# Mutating an antibody Fv against a DUF3617 family protein

A glutamate sits on a helix of the target, a DUF3617 family protein from Methylobacteriaceae, with a proline one turn before it and a string of basic side chains after it. The starting Fv lies against this helix. All structures and outcomes here are predicted by a model, and none has been measured.

Target: MLSSHGYSATITSLTGADTNSASMTGRVTREDAKEECERNSSNGEGLKPKALRACVEGTMKVEVGKSYGATADCAARSINASFGGRFMVQSDGAGSVRILDSKRQDLGGSTASGAPSIEDQFGKLCPATFERLKRKRT

Starting design: VH: EVQLVQSGAEVKKPGASVKVSCKASGFTINSYSMHWVRQRPGQGLEWIGWINSEVKVTMFDPKFQGKARITVDASISTAYLELSRLRSDDTAVYYCSRLDSRYWGQGTLVTVSS VL: AVVMTQTPLSLPVTLGQPASISCKSSQSLKDGDGDTLLNWFQQRPGQSPKRLIYLASKRSSGVPDRFSGSGSGTDFTLKISRVEAEDLGVYYCWQELEPPYTFGQGTKLEIK

This is the structural model for those sequences.
Amino acid sequence: MLSSHGYSATITSLTGADTNSASMTGRVTREDAKEECERNSSNGEGLKPKALRACVEGTMKVEVGKSYGATADCAARSINASFGGRFMVQSDGAGSVRILDSKRQDLGGSTASGAPSIEDQFGKLCPATFERLKRKRT
Amino acid sequence: EVQLVQSGAEVKKPGASVKVSCKASGFTINSYSMHWVRQRPGQGLEWIGWINSEVKVTMFDPKFQGKARITVDASISTAYLELSRLRSDDTAVYYCSRLDSRYWGQGTLVTVSS
Amino acid sequence: AVVMTQTPLSLPVTLGQPASISCKSSQSLKDGDGDTLLNWFQQRPGQSPKRLIYLASKRSSGVPDRFSGSGSGTDFTLKISRVEAEDLGVYYCWQELEPPYTFGQGTKLEIK
């Protein structure tokens, strides 16, 4: 989820995965917008075709021309998120991770915290590292 | 119950390509990154690269960049290593391994000779 | 790339005696959690590699307690307290901190 609005984005470049200089860029495509619009339909029934087209066009109107970037030092577990800020990724010892801000405060798991987006970005920048973190048990 | 079973030995001429398979059972191949490792006759282990199946990212040792390709077909639970423009010094046993290194394939001998 | 250097490259031993293998890395293998991402592997003749030690010092399941790993930072040691005949083979250290993930050259353990 590279977009500042929390949308999924298609990666346009990824270099140095799992290194101390991992970097990626991405943008929201029409297919990404369609998936997001379908996901946000109430009760899982999906939007009617006219409403789906309107949602996608509205999303693309906001996202057109935008490029998002994120960077990480994978061994250090640090990430510079696409929406700004520097975070640390830490194993929770139970099959997942927790996200710490610059003051070492756990963001929690809510979407409003940005933690799910940071987790997704780190998993793309540092996929082997992320896999190891999730498997660590205490 | 976890197993990695590799395809059989191959004999190739210089300039050819080879594709080695590694079939996984007892786990979901999408859930793990997979390593490929080479061992030339009488020599040590050399890391070739890995693939993360979920995000479809590969990474290689520089000496294999442009020579090796790693793919996964999740529908048949199989990872592949493809080597191009084979030379006699590509003669080796090729191993697949899970990222955690707990499980290794039995190895595939690729012989490159004229 | 992280360079892994093993010594010795060949180690003749007497059954029942201890053995010690050294591995040095060109940079620290300590990650952001303080774990040391160093593995030791055994390869018996004609077999696939088998992981003995992970995180520098933890034994893999089924590995006899005569095998121990130690070290942190850049200097690591694999010890066998009492060598048995089935210990013949080649031993490799391997770093998993950063790609390319690199092996040491190997140490061949030989019975005198």

Numbering is sequential along each chain. Binder residues are marked VH or VL, and unmarked residues belong to the target.

That glutamate, Glu131, hydrogen-bonds to VH Ser33. Nearby, VH Trp50 covers Pro127 and Ala128, while the CDR-L1 aspartates pair with Arg77 and Lys136. This design is the first running best, and mutations carry forward only when a trial comes out ahead.

## Trial 1: VL Asp31Val and VL Pro99Arg

VL Asp31Val with VL Pro99Arg comes out far behind in the prediction. VL Asp31 had a salt bridge to Arg77, and VL Pro99 rested against Asp18. The variant has no reliable pose. Losing the carboxylate or the proline's rigidity could each be responsible.

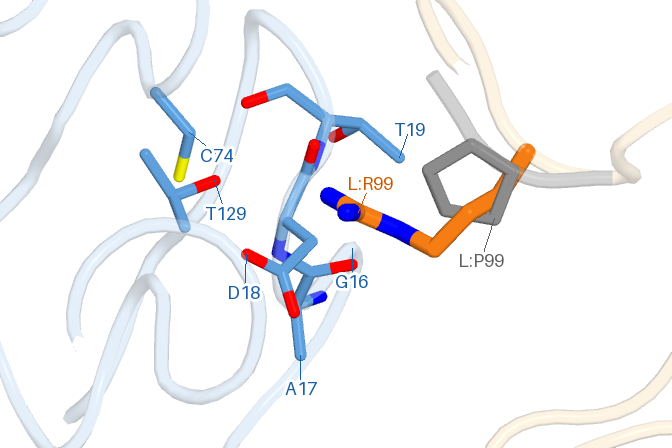
VL Pro99Arg, laid onto the earlier pose near Ala17, Asp18 and Thr19, with the old side chain gray, the new one orange and target residues blue. Each close-up shows one of several predicted models, with close polar atoms joined by dashes; a bond that most other predictions lack is treated as absent in the text.

## Trial 2: VH Val55Ile and VL Asp33Tyr

Combining VH Val55Ile and VL Asp33Tyr also puts the design far behind. VH Val55 touched Pro127 and VL Asp33 bridged Arg77 and Lys136, but the new placement is uncertain. Tyrosine cannot supply that negative charge, a plausible cause, though isoleucine's bulk may contribute.

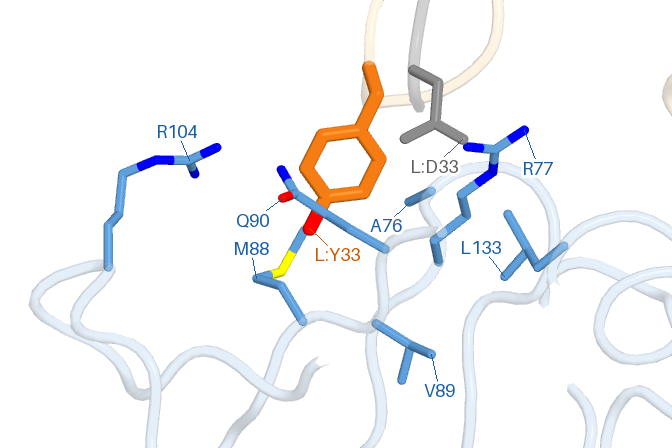
VL Asp33Tyr near Arg77, Met88 and Leu133.

## Trial 3: VH Ser31Glu

VH Ser31Glu comes out level with the running best. This CDR-H1 position keeps its backbone hydrogen bond to Arg135, which probably explains why the side chain matters little. Serine stays.

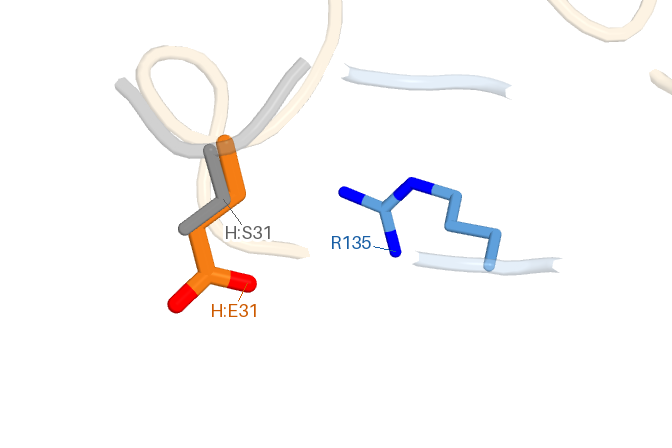
VH Ser31Glu beside Arg135.

## Trial 4: VH Leu99Phe

VH Leu99Phe comes out ahead in the prediction and is kept. Like the leucine, this CDR-H3 phenylalanine lies against Ala128, Glu131 and Arg132, and its broader ring may better cover the alanine and the aliphatic parts of the charged side chains. Elsewhere, VH Glu54 gains a salt bridge to Lys134, while packing loosens between VH Val57 and Leu14 and between VL Leu97 and Ala75.

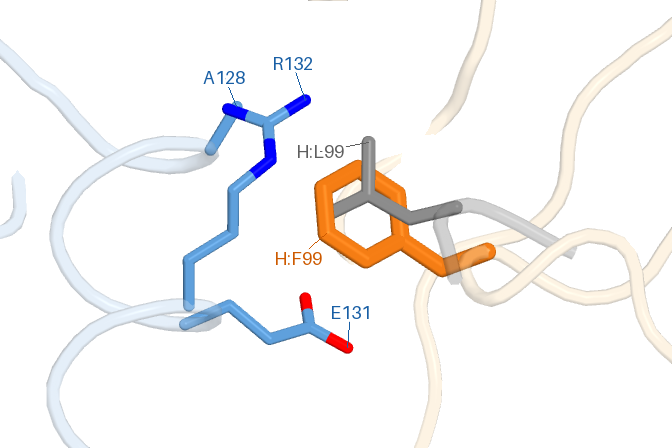
VH Leu99Phe with Ala128, Glu131 and Arg132.

## Trial 5: VH Asp100Glu and VL Leu97Phe

Together, VH Asp100Glu and VL Leu97Phe move the design ahead, and both carry forward. The aspartate had no stable target contact, whereas the longer glutamate just reaches Arg132. VL Phe97 grazes Asp18 and Ala75, as the leucine did. In CDR-H2, VH Asn52 gains a hydrogen bond to Glu131, VH Val55 meets Gly123 and VH Val57 meets Pro127. The benefit may come from this reseating, and neither mutation can be credited alone.

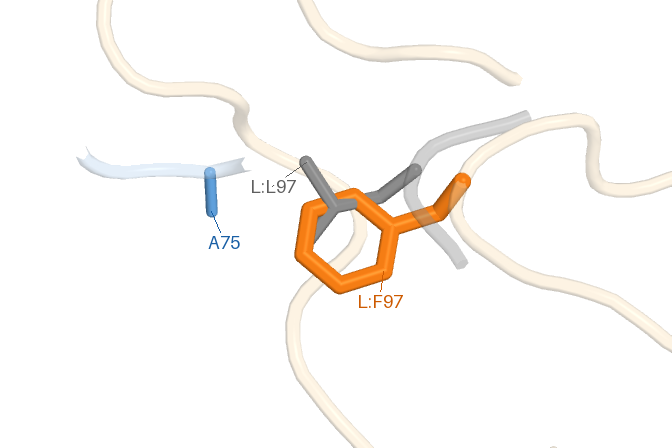
VL Leu97Phe beside Ala75.

## Trial 6: VH Ser31Glu

On the updated running best, VH Ser31Glu again finishes level. The backbone bond to Arg135 persists, and the added carboxylate forms no salt bridge with it.

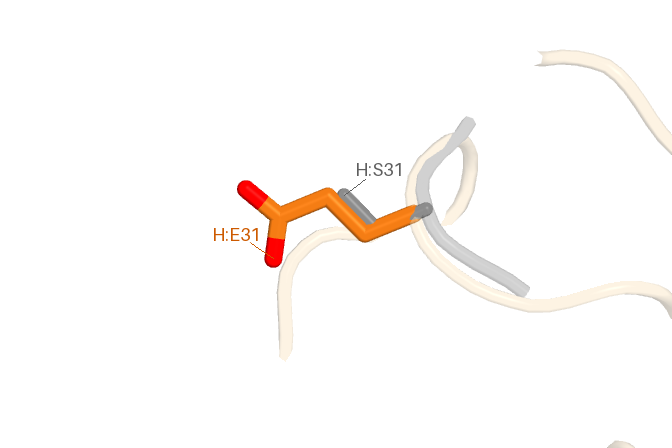
VH Ser31Glu, with no target residue close enough to draw.

## Trial 7: VH Lys56Asp and VL Glu96Leu

The prediction places VH Lys56Asp with VL Glu96Leu behind. Neither residue at VH 56 holds a target contact. VL Glu96 only brushed Arg132, and the leucine makes a backbone hydrogen bond to it. These contacts do not explain the decline, although removing an acid near an arginine could be unfavorable.

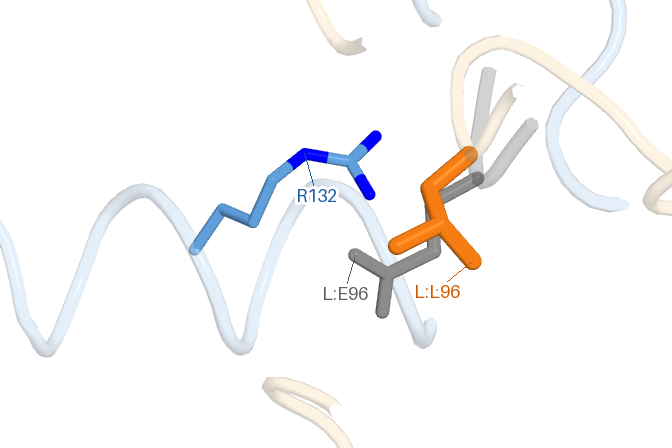
VL Glu96Leu beside Arg132.

## Trial 8: VH Ser33Val and VH Val55Trp

VH Ser33Val plus VH Val55Trp comes out far behind, without a dependable pose. VH Ser33 bonded to Glu131 through backbone and hydroxyl, and VH Val55 nestled against Gly123 and Phe130. Both replacements are bulkier, so either may crowd the helix.

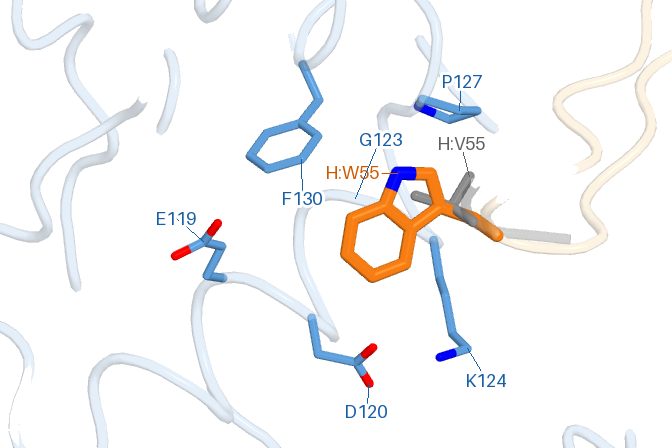
VH Val55Trp near Gly123, Lys124, Pro127 and Phe130.

## Trial 9: VH Asn52Val and VH Phe99His

With VH Asn52Val and VH Phe99His, the design falls far behind in the prediction and cannot be placed with confidence. Valine lacks the amide that bonded to Glu131, and histidine offers a smaller, more polar ring to Ala128, Glu131 and Arg132. Either change could be the cause.

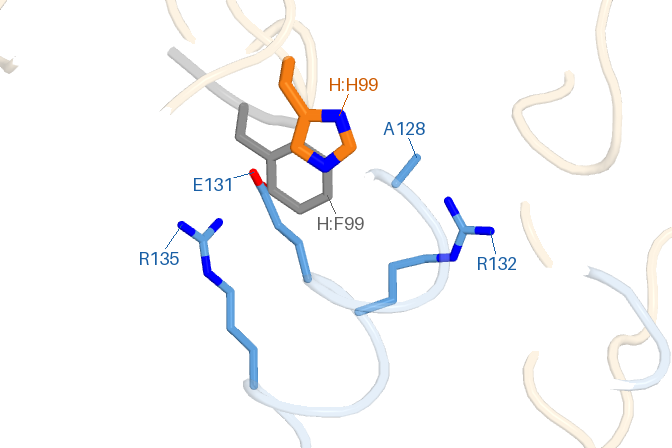
VH Phe99His with Ala128, Glu131, Arg132 and Arg135.

## Trial 10: VH Asn52Leu

VH Asn52Leu alone comes out far behind. Leucine leans on Pro127 in place of the hydrogen bond to Glu131. The VH Glu54 salt bridge to Lys134 disappears too, as does the packing of VH Val55 on Gly123 and VH Phe99 on Ala128. The two side chains are fairly similar in size, which suggests that the polar amide helps position the loops.

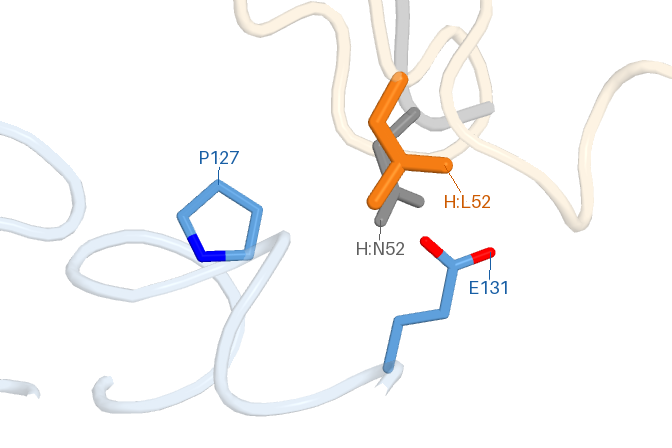
VH Asn52Leu with Pro127 and Glu131.

## Trial 11: VH Ser33Lys

VH Ser33Lys lands far behind the running best. Serine hydrogen-bonded to Glu131, and lysine might seem a natural partner for that acid, yet no trustworthy pose emerges. Probably the backbone sits too close to the glutamate to leave room for a long side chain.

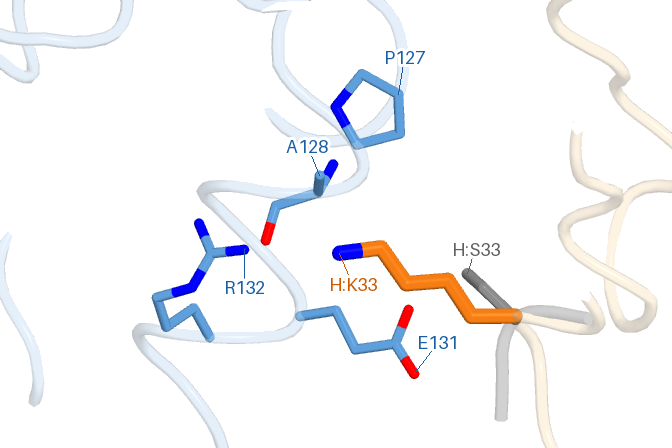
VH Ser33Lys, laid onto the earlier pose near Pro127, Ala128, Glu131 and Arg132.

## Trial 12: VH Ser31Asp and VL Phe97Leu

Pairing VH Ser31Asp with VL Phe97Leu leaves the design behind in the prediction. VH 31 retains its backbone bond to Arg135, while VL 97 still skims Asp18 but loses its light touch on Ala75. Since glutamate was tolerated at VH 31, the lost ring is the likelier cause, though it is not isolated.

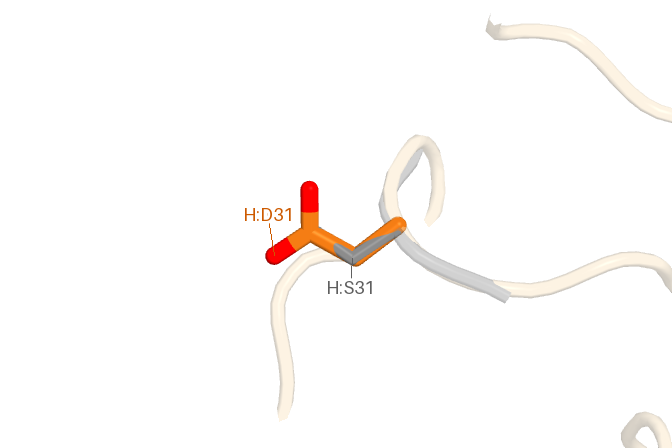
VH Ser31Asp, with no target residue within drawing range.

## Trial 13: VH Tyr32Ser and VH Asn52Trp

VH Tyr32Ser with VH Asn52Trp comes out far behind, and its pose is unresolved. Serine removes the ring that lay against Arg135, and tryptophan puts a large indole where the amide bonded to Glu131. Trial 10 makes VH 52 a suspect without clearing VH 32.

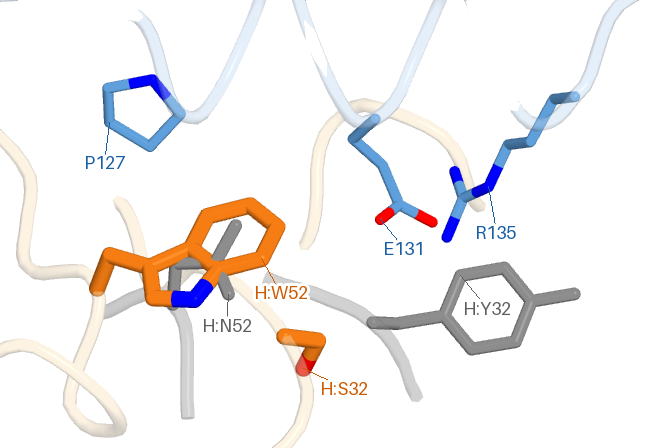
VH Asn52Trp and VH Tyr32Ser with Pro127, Glu131 and Arg135.

## Trial 14: VH Tyr32Phe

The prediction is essentially unchanged by VH Tyr32Phe. Phenylalanine rests on Arg135 as tyrosine did, so the hydroxyl appears dispensable here. Tyrosine stays.

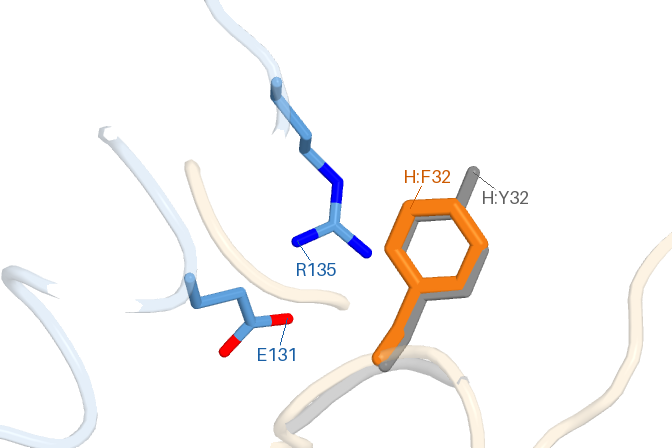
VH Tyr32Phe with Glu131 and Arg135.

## Trial 15: VH Ser33Gly

VH Ser33Gly comes out ahead and becomes the running best. Glycine gives up the hydroxyl's bond to Glu131 but keeps the backbone one. VH Asn52 shifts its hydrogen bond from Glu131 to the backbone of Pro127, and VH Val55 gains packing on that proline. Removing the side chain may let the helix settle more snugly against the loops.

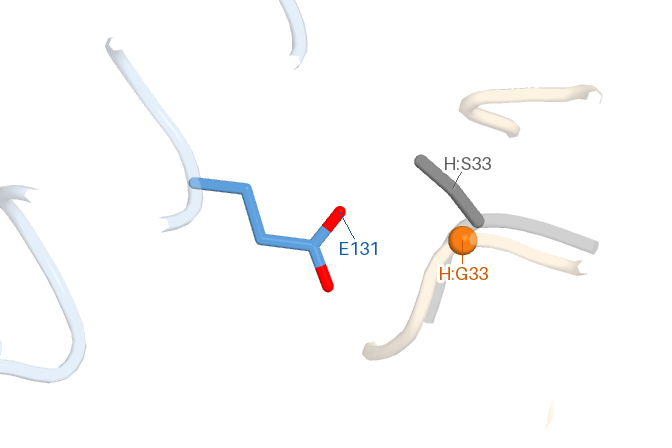
VH Ser33Gly beside Glu131.

## Trial 16: VH Arg102Asp

VH Arg102Asp draws level in the prediction and is not kept. Neither side chain has a lasting target contact. VH Glu100 and VL Glu96 gain salt bridges to Arg132, while VL Asp33 loses packing against Lys136. The extra charge pairs bring no evident net benefit.

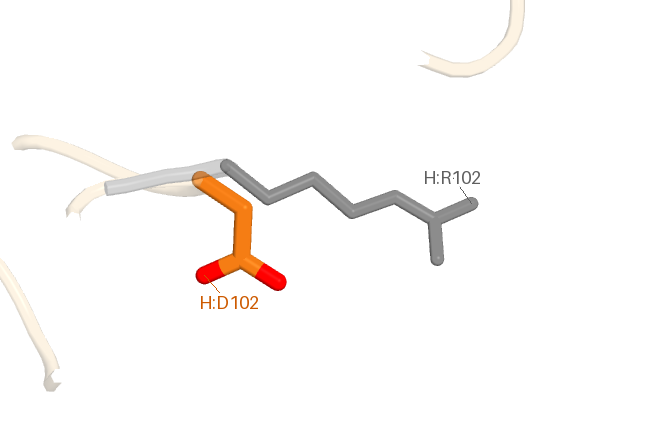
VH Arg102Asp, with no target residue near enough to show.

## Trial 17: VH Phe99Leu

VH Phe99Leu comes out far behind. The ring covered Ala128, Glu131 and Arg132, but leucine now holds no consistent contact. VH Asn52 lets go of Pro127 and VH Val55 of Phe130, and like charges approach, with VH Arg98 near Arg135 and VH Glu100 near Glu131. Leucine did pack here at the start, so the intervening mutations may have made the pose more dependent on the ring.

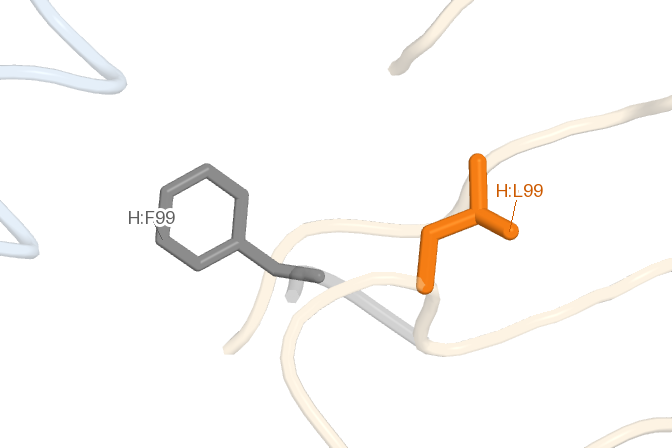
VH Phe99Leu, with the old binder laid onto the new pose and no target residue close enough to draw.

## The final design

The overall best is the design from trial 15, carrying VH Ser33Gly, VH Leu99Phe, VH Asp100Glu and VL Leu97Phe. It comes out far ahead of the start, with a confidently predicted interface.

Final design: VH: EVQLVQSGAEVKKPGASVKVSCKASGFTINSYGMHWVRQRPGQGLEWIGWINSEVKVTMFDPKFQGKARITVDASISTAYLELSRLRSDDTAVYYCSRFESRYWGQGTLVTVSS VL: AVVMTQTPLSLPVTLGQPASISCKSSQSLKDGDGDTLLNWFQQRPGQSPKRLIYLASKRSSGVPDRFSGSGSGTDFTLKISRVEAEDLGVYYCWQEFEPPYTFGQGTKLEIK

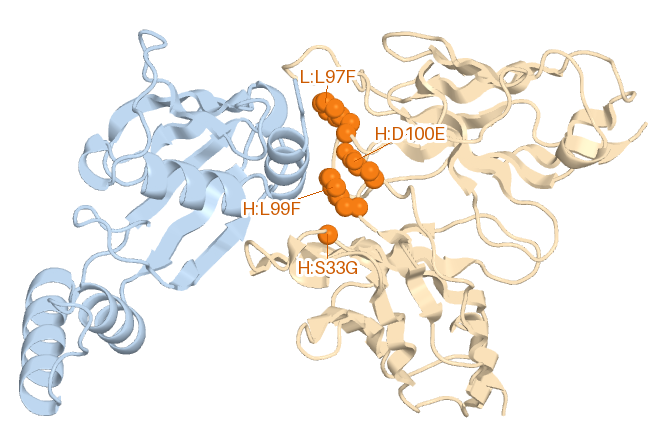
The final complex, with the target pale blue, the binder pale orange and side chains that differ from the start as orange spheres.

## What this target wants from a binder

The predictions favor a close fit to the helix from Pro127 to Arg135. They prefer phenylalanine to leucine at VH 99, over Ala128, Glu131 and Arg132. They favor glycine at VH 33, whose backbone bonds to Glu131, and a hydrogen-bonding asparagine at VH 52. Either tyrosine or phenylalanine serves at VH 32 against Arg135, and an acid at VH 31 adds nothing apparent.

Evidence from paired mutations is less certain. It supports keeping aspartates at VL 31 and VL 33 for the Arg77 and Lys136 patch, a compact valine at VH 55 and proline at VL 99, and combining VH Glu100 with VL Phe97.

The predictions disfavor bulk at VH 33, even with a complementary charge, and hydrophobic replacements at VH 52. Around this helix, they seem to reward fit more than additional salt bridges.